# A minibinder against a Burkholderiales phage protein

A helical histidine was the landmark of this site on a phage protein from Burkholderiales, offering both a ring to pack against and nitrogens for hydrogen bonding. Facing it was a 90-residue helical minibinder. All structures and binding outcomes here were computational predictions, and none was measured.

Target sequence: MDIKTYLSEKRGRVSGLARAIGAFQSDVSAWKKGSRPVPVHFMAAIEFASGKQVTRREMRPDDWHLIWPEIADGEAGPAPGCLAEGASNC

Starting binder: SARRLAREVRNMFRRGRSLLRSYRRFYARHLAAERPGASPEAIEAEVSSTDFEGLSLHELRAAVRESKRFGDRAVLAELEREVERLLAAR

The predicted pose of the binder on its target:
Amino acid sequence: MDIKTYLSEKRGRVSGLARAIGAFQSDVSAWKKGSRPVPVHFMAAIEFASGKQVTRREMRPDDWHLIWPEIADGEAGPAPGCLAEGASNC
Amino acid sequence: SARRLAREVRNMFRRGRSLLRSYRRFYARHLAAERPGASPEAIEAEVSSTDFEGLSLHELRAAVRESKRFGDRAVLAELEREVERLLAAR
């Protein structure tokens, strides 16, 4: 489902998502209203925190495959070009 | 030689981490501008809770490209060029 629907579906999802991904609650509220776009650097975290109810493919239908090529391969391992030392989500 | 290859791998990670820190610094300034009443400590706490080090080079490139809509275009254009150079070197 799209992120606006997800955030509106149940009470407390704005505050819950903000805590889960490390964003300001006011920024998550802006995403819900559509007044500001979701930053790319939160999109993978949103997918994980939502239990894949909101996916990176749904958030960026035109170019998700350019940003996350590992999803295009399906069950591929960590994303190519991961910069993080010790990062678990790579 | 294995020694030279290892040194080049370390250099690539060091350069990538430097780019992530530059993007993090940009994002902290952006949050401060959006929230003029927030203390520097509150901004840093929020930025610290975000897992910037888990971002891939492809994610960072996309994030920088999209930030040009509202950020300092000269700073972000230079950051984009640096990310592109590192991607090309892989």
């Amino acid at each position: 489902m799209d992120i606006k629907t997800y955030l509106s579906e149940k009470r407390g999802r704005v505050s819950g998502l903000a805590r889960a991904i490390g964003a300001f609650q006011s920024d998550v509220s802006a995403w819900k209203k559509g007044s500001r776009p979701v930053p790319v650097h939160f999109m993978a975290a949103i997918e994980f925190a939502s239990g894949k109810q909101v996916t990176r493919r749904e958030m960026r239908p035109d170019d998700w495959h350019l940003i996350w090529p590992e999803i295009a391969d399906g069950e591929a391992g960590p994303a190519p070009g991961c910069l993080a030392e010790g990062a678990s989500n790579c | 030689s294995a020694r030279r290859l290892a040194r080049e791998v370390r250099n690539m990670f060091r350069r990538g981490r430097s780019l992530l820190r530059s993007y993090r610094r940009f994002y902290a300034r952006h949050l401060a501008a959006e929230r003029p009443g927030a203390s520097p400590e509150a901004i840093e706490a929020e930025v610290s809770s975000t897992d910037f080090e888990g971002l891939s080079l492809h994610e960072l490139r996309a994030a920088v490209r999209e930030s040009k809509r509202f950020g300092d275009r000269a700073v972000l254009a230079e950051l984009e060029r640096e990310v592109e150079r590192l991607l090309a070197a892989r």

That histidine, target H41, was surrounded by binder Y23 and Y27 from helix 1 and F52 and L55 from a loop. Binder L31, R35, I43 and E46 gathered around target F24, while binder helix 3 lay across target V40, I67 and W68. Each mutant was made from, and compared with, the current lead, meaning the best design so far.

## Helix 3 and the target's I67–W68 patch

The first mutant, E59→R with E66→L in binder helix 3, scored far below the starting design. E59 had rested against target I67 and W68 and hydrogen-bonded to the tryptophan, while E66 had touched target V40 and formed a salt bridge with R60. The mutant could not be placed reliably. Losing these polar anchors was a plausible cause, though neither mutation was tested alone.

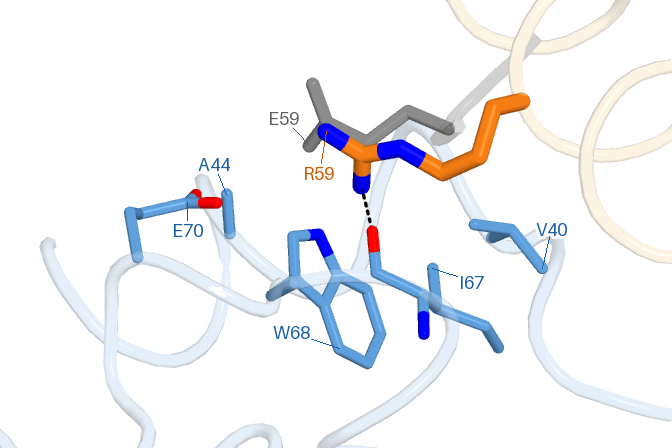
Binder E59→R near target V40, I67 and W68, with the old side chain gray, the new one orange and target residues blue. Here and below, any dashes link polar atoms that lie close in one sampled model; only those that persist from model to model count as bonds in the text.

Pairing S56→I with E59→P also underperformed badly in silico, leaving no dependable binding geometry. Loop residue S56 had only grazed target I67 and G81. Proline could not supply E59's hydrogen bond to target W68, and may also have disturbed helix 3.

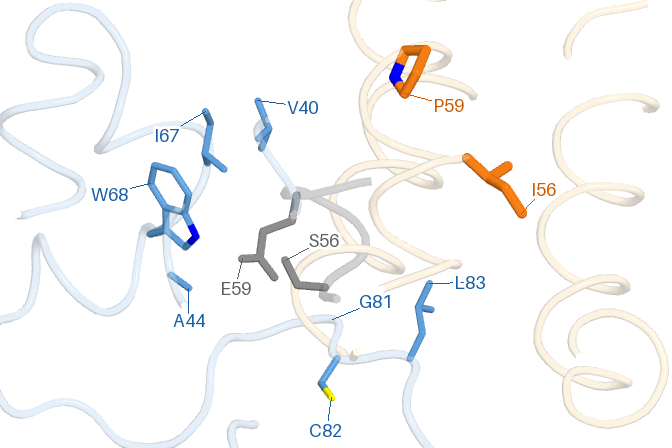
Binder E59→P and S56→I overlaid on the earlier pose, near target I67, W68 and G81.

## Target F24, H41 and the binder's loops

L31→N, in helix 1, scored far below the current lead. Leucine had lain against target F24, and with asparagine the complex became uncertain. This single mutation suggested that the phenyl ring needed a nonpolar neighbor here.

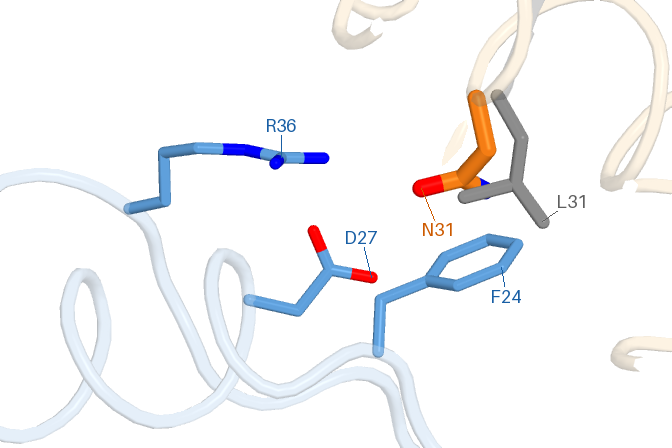
Binder L31→N beside target F24, D27 and R36.

The next mutant combined E53→I and S56→Y in the loop with L60→F in helix 3, and underperformed by a wide margin in silico. Binder E53 had merely brushed target E85, S56 was similarly peripheral, and L60 had no consistent partner. Such sparse contacts did not explain why a credible pose disappeared.

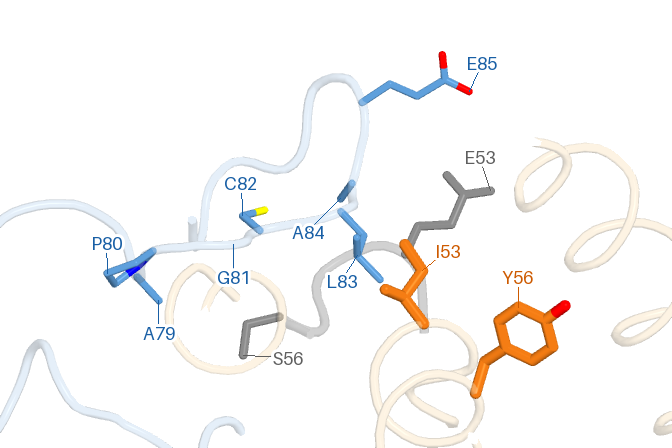
Binder S56→Y and E53→I overlaid on the earlier pose, along target A79 through E85.

With Y27→L, the design scored well below the current lead and had no reliable placement. The helix 1 tyrosine had packed against target H41. Because leucine is also hydrophobic, the ring's shape or reach probably mattered.

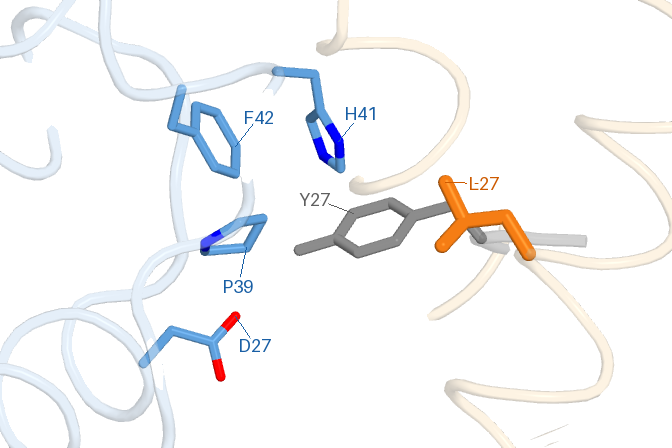
Binder Y27→L near target P39, H41 and F42.

L31→F underperformed the current lead in silico. The new ring still met target F24, but binder I43 lost its contact with F24 and binder R35 lost its hydrogen bond to target S26. Extra bulk apparently crowded the neighbors, so position 31 seemed sensitive to size as well as polarity.

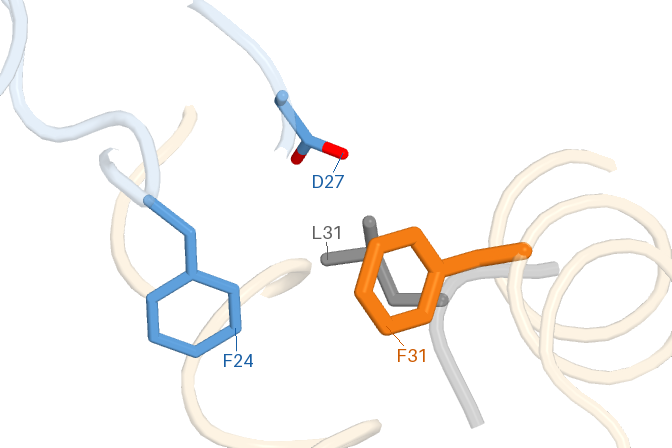
Binder L31→F with target F24 and D27.

Together, E34→A, F52→Y and E59→K scored far below the current lead, yielding no trustworthy complex. The original residues had supplied a salt bridge to target R36, packing against H41 and a hydrogen bond to W68, respectively. With separate regions altered at once, the loss could not be assigned to any one.

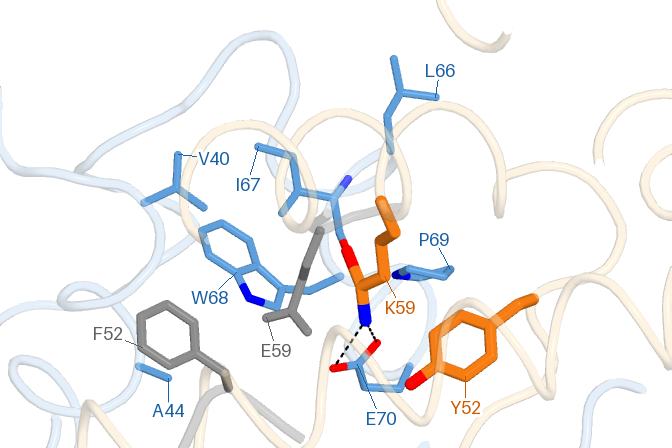
Binder E59→K and F52→Y with target V40, I67 and W68.

The loop mutation G54→R underperformed heavily in silico. Neither residue made a lasting target contact, yet the binder shifted and its I43 left target F24. Glycine permits backbone angles that other residues resist, so its role may have been to shape the loop between binder F52 and L55.

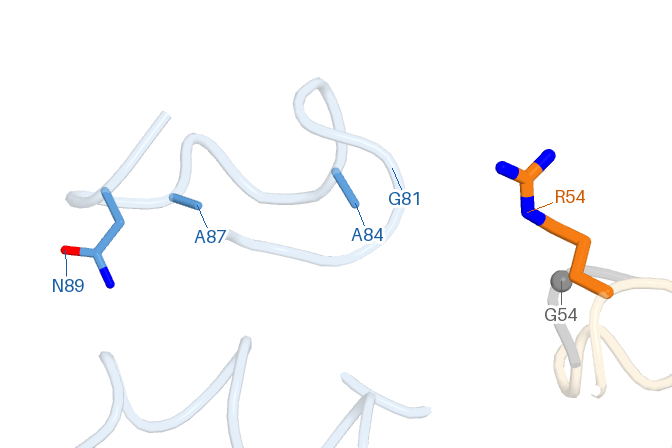
Binder G54→R with target G81, A84, A87 and N89.

A mutant carrying R35→I and H58→V scored far below the current lead, and its position on the target was unresolved. Loop residue R35 had leaned on target F24 and hydrogen-bonded to S26, while H58 in helix 3 had met target I67. The shorter, branched replacements could form no side-chain hydrogen bonds and perhaps lacked reach.

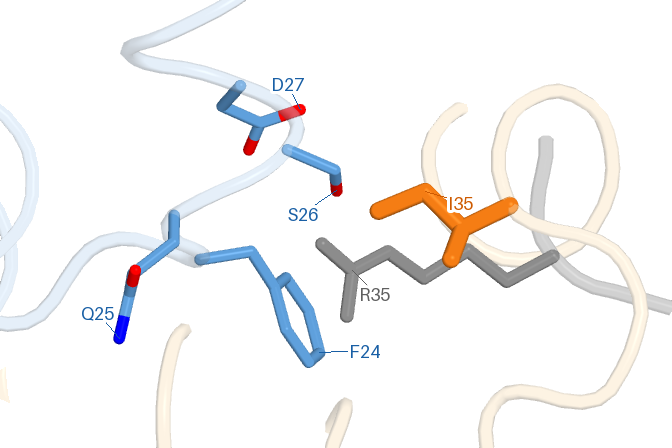
Binder R35→I beside target F24, Q25, S26 and D27.

## Helices 2 and 3 against target G22 and V40

E46→L with S56→F underperformed sharply in silico and gave no convincing pose. From helix 2, E46 had packed against target A23 and F24 and hydrogen-bonded to their backbone. Leucine could not make those bonds, although the new phenylalanine in the loop may have contributed too.

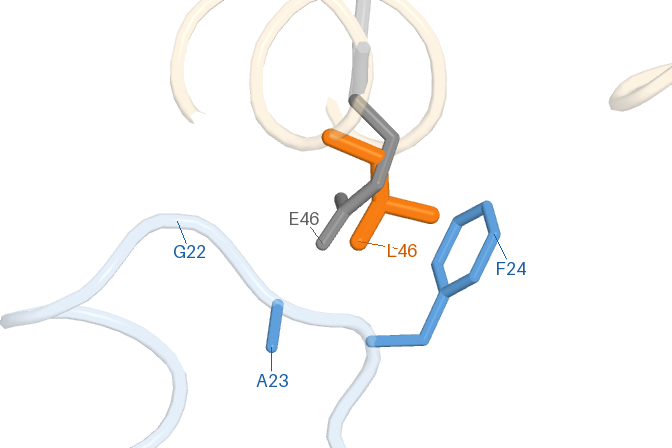
Binder E46→L overlaid on the earlier pose, beside target G22, A23 and F24.

A38→E with S49→R scored above the current lead, and both mutations were carried forward. Loop position 38, previously without a regular partner, now lay against target F24. In helix 2, serine's hydrogen bond to the target G22 backbone gave way to an arginine that packed over G22 and bonded to the backbone of R19. Longer side chains seemed to reach more of the surface, but either mutation could have supplied the gain.

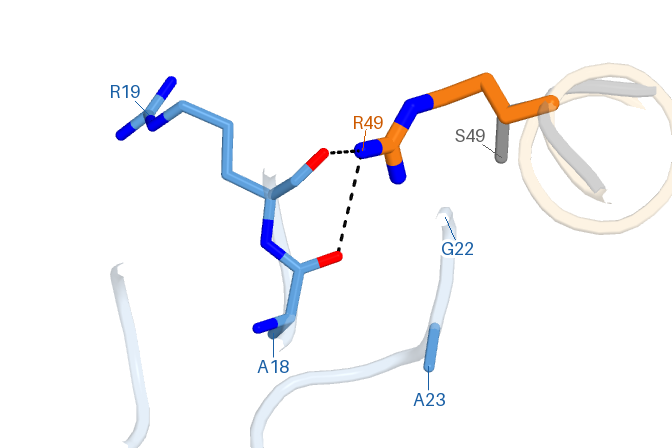
Binder S49→R with target A18, R19, G22 and A23.

A63→E, in helix 3, scored far below the new lead. Alanine had just skimmed target V40, whereas glutamate pressed against H41 and hydrogen-bonded to its side chain and backbone. The binder shifted: its Y23 lost hold of target H41, its L31 left F24, and its E46 approached the like-charged target D27. The new bonds apparently came at the expense of a better arrangement.

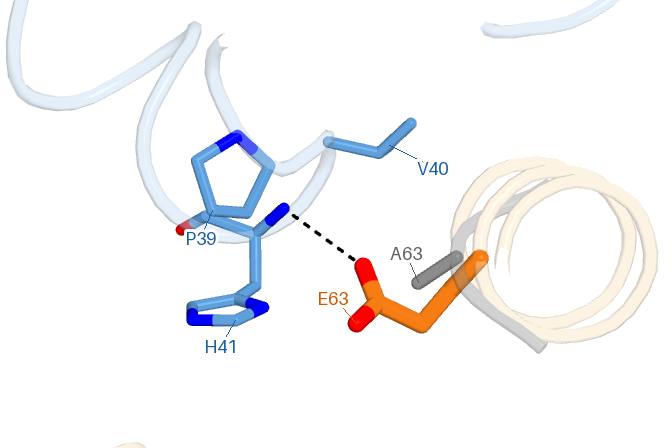
Binder A63→E beside target P39, V40 and H41.

Combining R49→K, E59→G and E66→L produced a mutant that greatly underperformed in silico and lacked a well-defined pose. It replaced the arginine that reached target R19 and removed the glutamates serving target W68 and R60. Glycine might also have loosened helix 3.

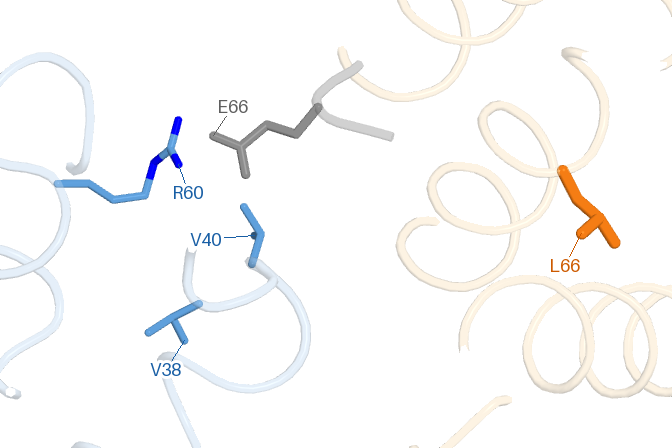
Binder E66→L overlaid on the earlier pose, near target V38, V40 and R60.

E46→Q outperformed the current lead in silico and was retained. Glutamine kept the packing against target A23 and F24, while its hydrogen bonds moved from the backbone of A23 and F24 to that of G22 and A23. Unlike a carboxylate, an amide donates as well as accepts, which probably suited this exposed backbone. The gain came even though binder E66 slipped off target V40 and binder E34 neared target D27.

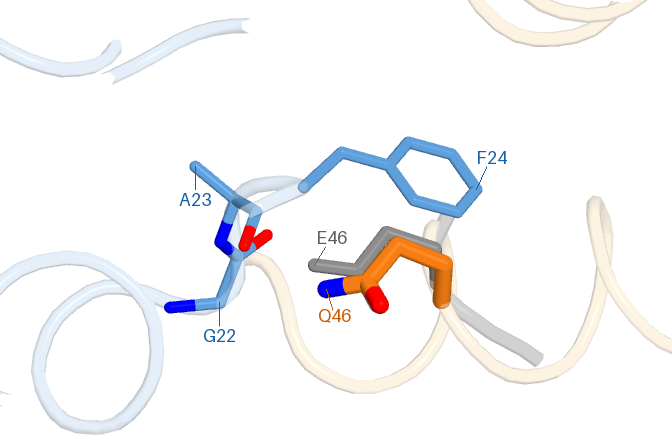
Binder E46→Q with target G22, A23 and F24.

The mutant with S56→N, A63→I and E66→D scored far below the current lead. N56 stayed peripheral, D66 preserved the salt bridge to target R60, and I63 packed against target V40 and H41. However, the binder moved, and the hydrogen bonds from its R35 to target S26 and its Q46 to target A23 disappeared. As with A63→E, a larger residue at position 63 may have pushed it out of register.

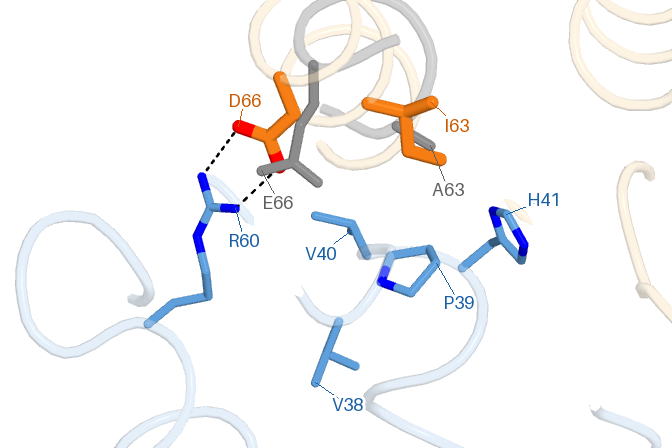
Binder E66→D and A63→I near target V40, H41 and R60.

## Target D27, R36 and the neighboring rings

E34→R, T50→V and A62→I together scored above the current lead, and all were kept. Binder E34 had paired with target R36 while sitting near D27. Arginine reversed this, bridging to D27 and packing against R36 despite their like charges, and binder R35 gave up its own bridge to D27 and its closeness to R36.

Binder V50 retained threonine's contact with target F42 but not its hydrogen bond to G22. Binder I62 still met target I67 but no longer V40, and binder Y27 gained contact with F42. Rearranged charges or better nonpolar packing could each have explained the improvement.

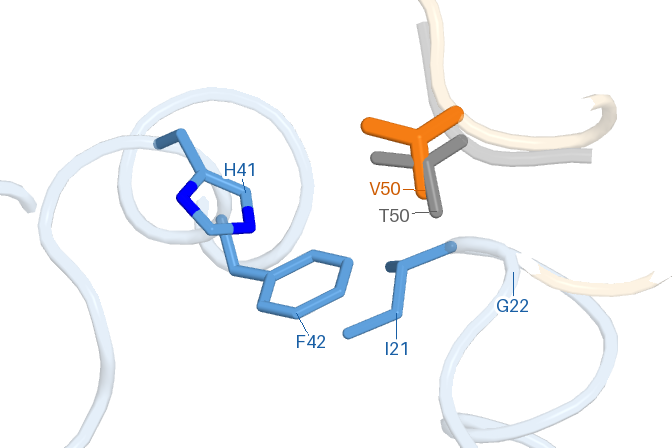
Binder T50→V among target I21, G22, H41 and F42.

F13→S with A42→E scored about level with the current lead and was not adopted. Binder F13 in helix 1 and A42 in helix 2 had made only glancing contact with target E85 and F24, respectively. Neither replacement engaged the target consistently, suggesting that those touches mattered little.

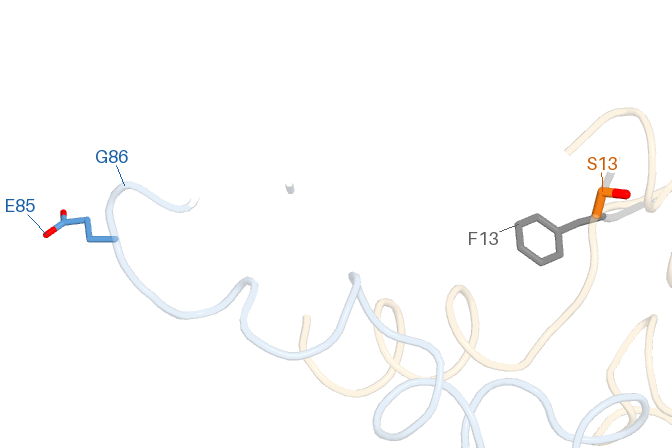
Binder F13→S with target E85 and G86.

R35→M, Q46→L and R69→F jointly underperformed in silico. M35 still met target F24 and L46 covered G22 through F24, but the hydrogen bonds from both positions vanished. Binder position 69 lost its faint contact with target P37, which binder F70 now packed against. Nonpolar contact seemed a poor substitute for the lost bonds.

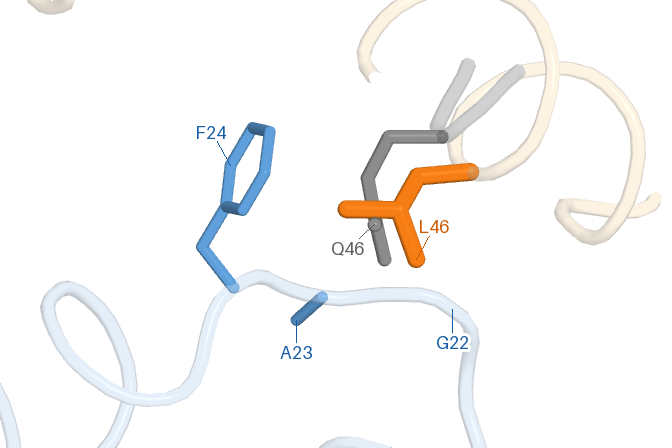
Binder Q46→L beside target G22, A23 and F24.

With Y23→N, R34→Q and S56→H, the design scored far below the current lead and could not be positioned with confidence. Y23 had both packed against and hydrogen-bonded to target H41, R34 had bridged to target D27, and S56 had only brushed I67. Losing the ring or the charge seemed the likeliest cause, though neither was isolated.

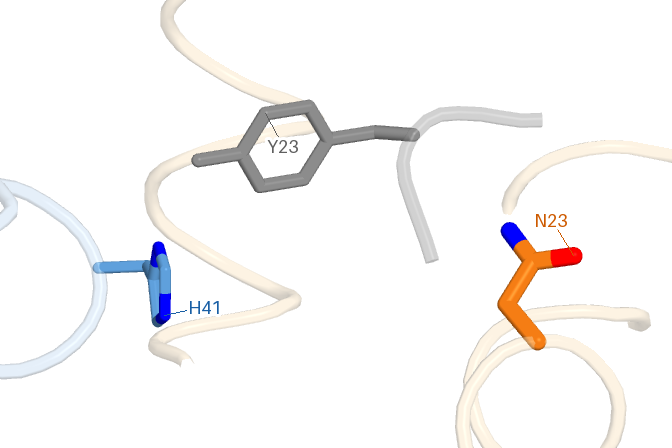
Binder Y23→N overlaid on the earlier pose, beside target H41.

## The whole interface

The best design carried E34→R, A38→E, E46→Q, S49→R, T50→V and A62→I. It scored far above the start, and its interface was predicted with confidence. Only E46→Q had been tested alone, and E38 was no longer among the main contacts.

Final binder: SARRLAREVRNMFRRGRSLLRSYRRFYARHLAARRPGESPEAIEAQVSRVDFEGLSLHELRIAVRESKRFGDRAVLAELEREVERLLAAR

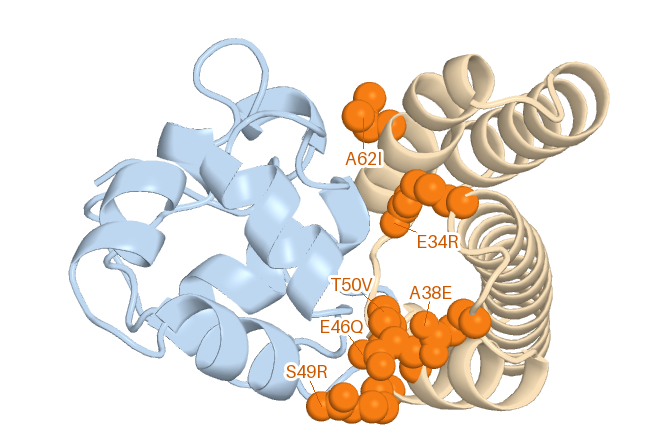
The final complex, with the target pale blue, the binder pale orange and side chains that differ from the start as orange spheres.

Around target H41, the predictions favored tyrosines at binder positions 23 and 27, supported by nonpolar F52 and L55, with V50 against target F42. Target F24 was best served by leucine at binder 31, alongside I43 and an R35 that also bonded to target S26. The target backbone from R19 to A23 suited long hydrogen-bond donors, Q46 and R49, while binder R34 paired with target D27. On helix 3, H58 and I62 covered target I67, and glutamates at 59 and 66 engaged target W68 and R60. Every mutant that replaced either glutamate scored far lower, though always with other mutations present.

The predictions disfavored asparagine or phenylalanine at binder 31, leucine at 27 and arginine in place of G54, along with mutants that enlarged A63 or put leucine at 46. Added contacts were favored only when the binder stayed seated around target H41 and F24 and kept its hydrogen bonds to the loop and helix around F24.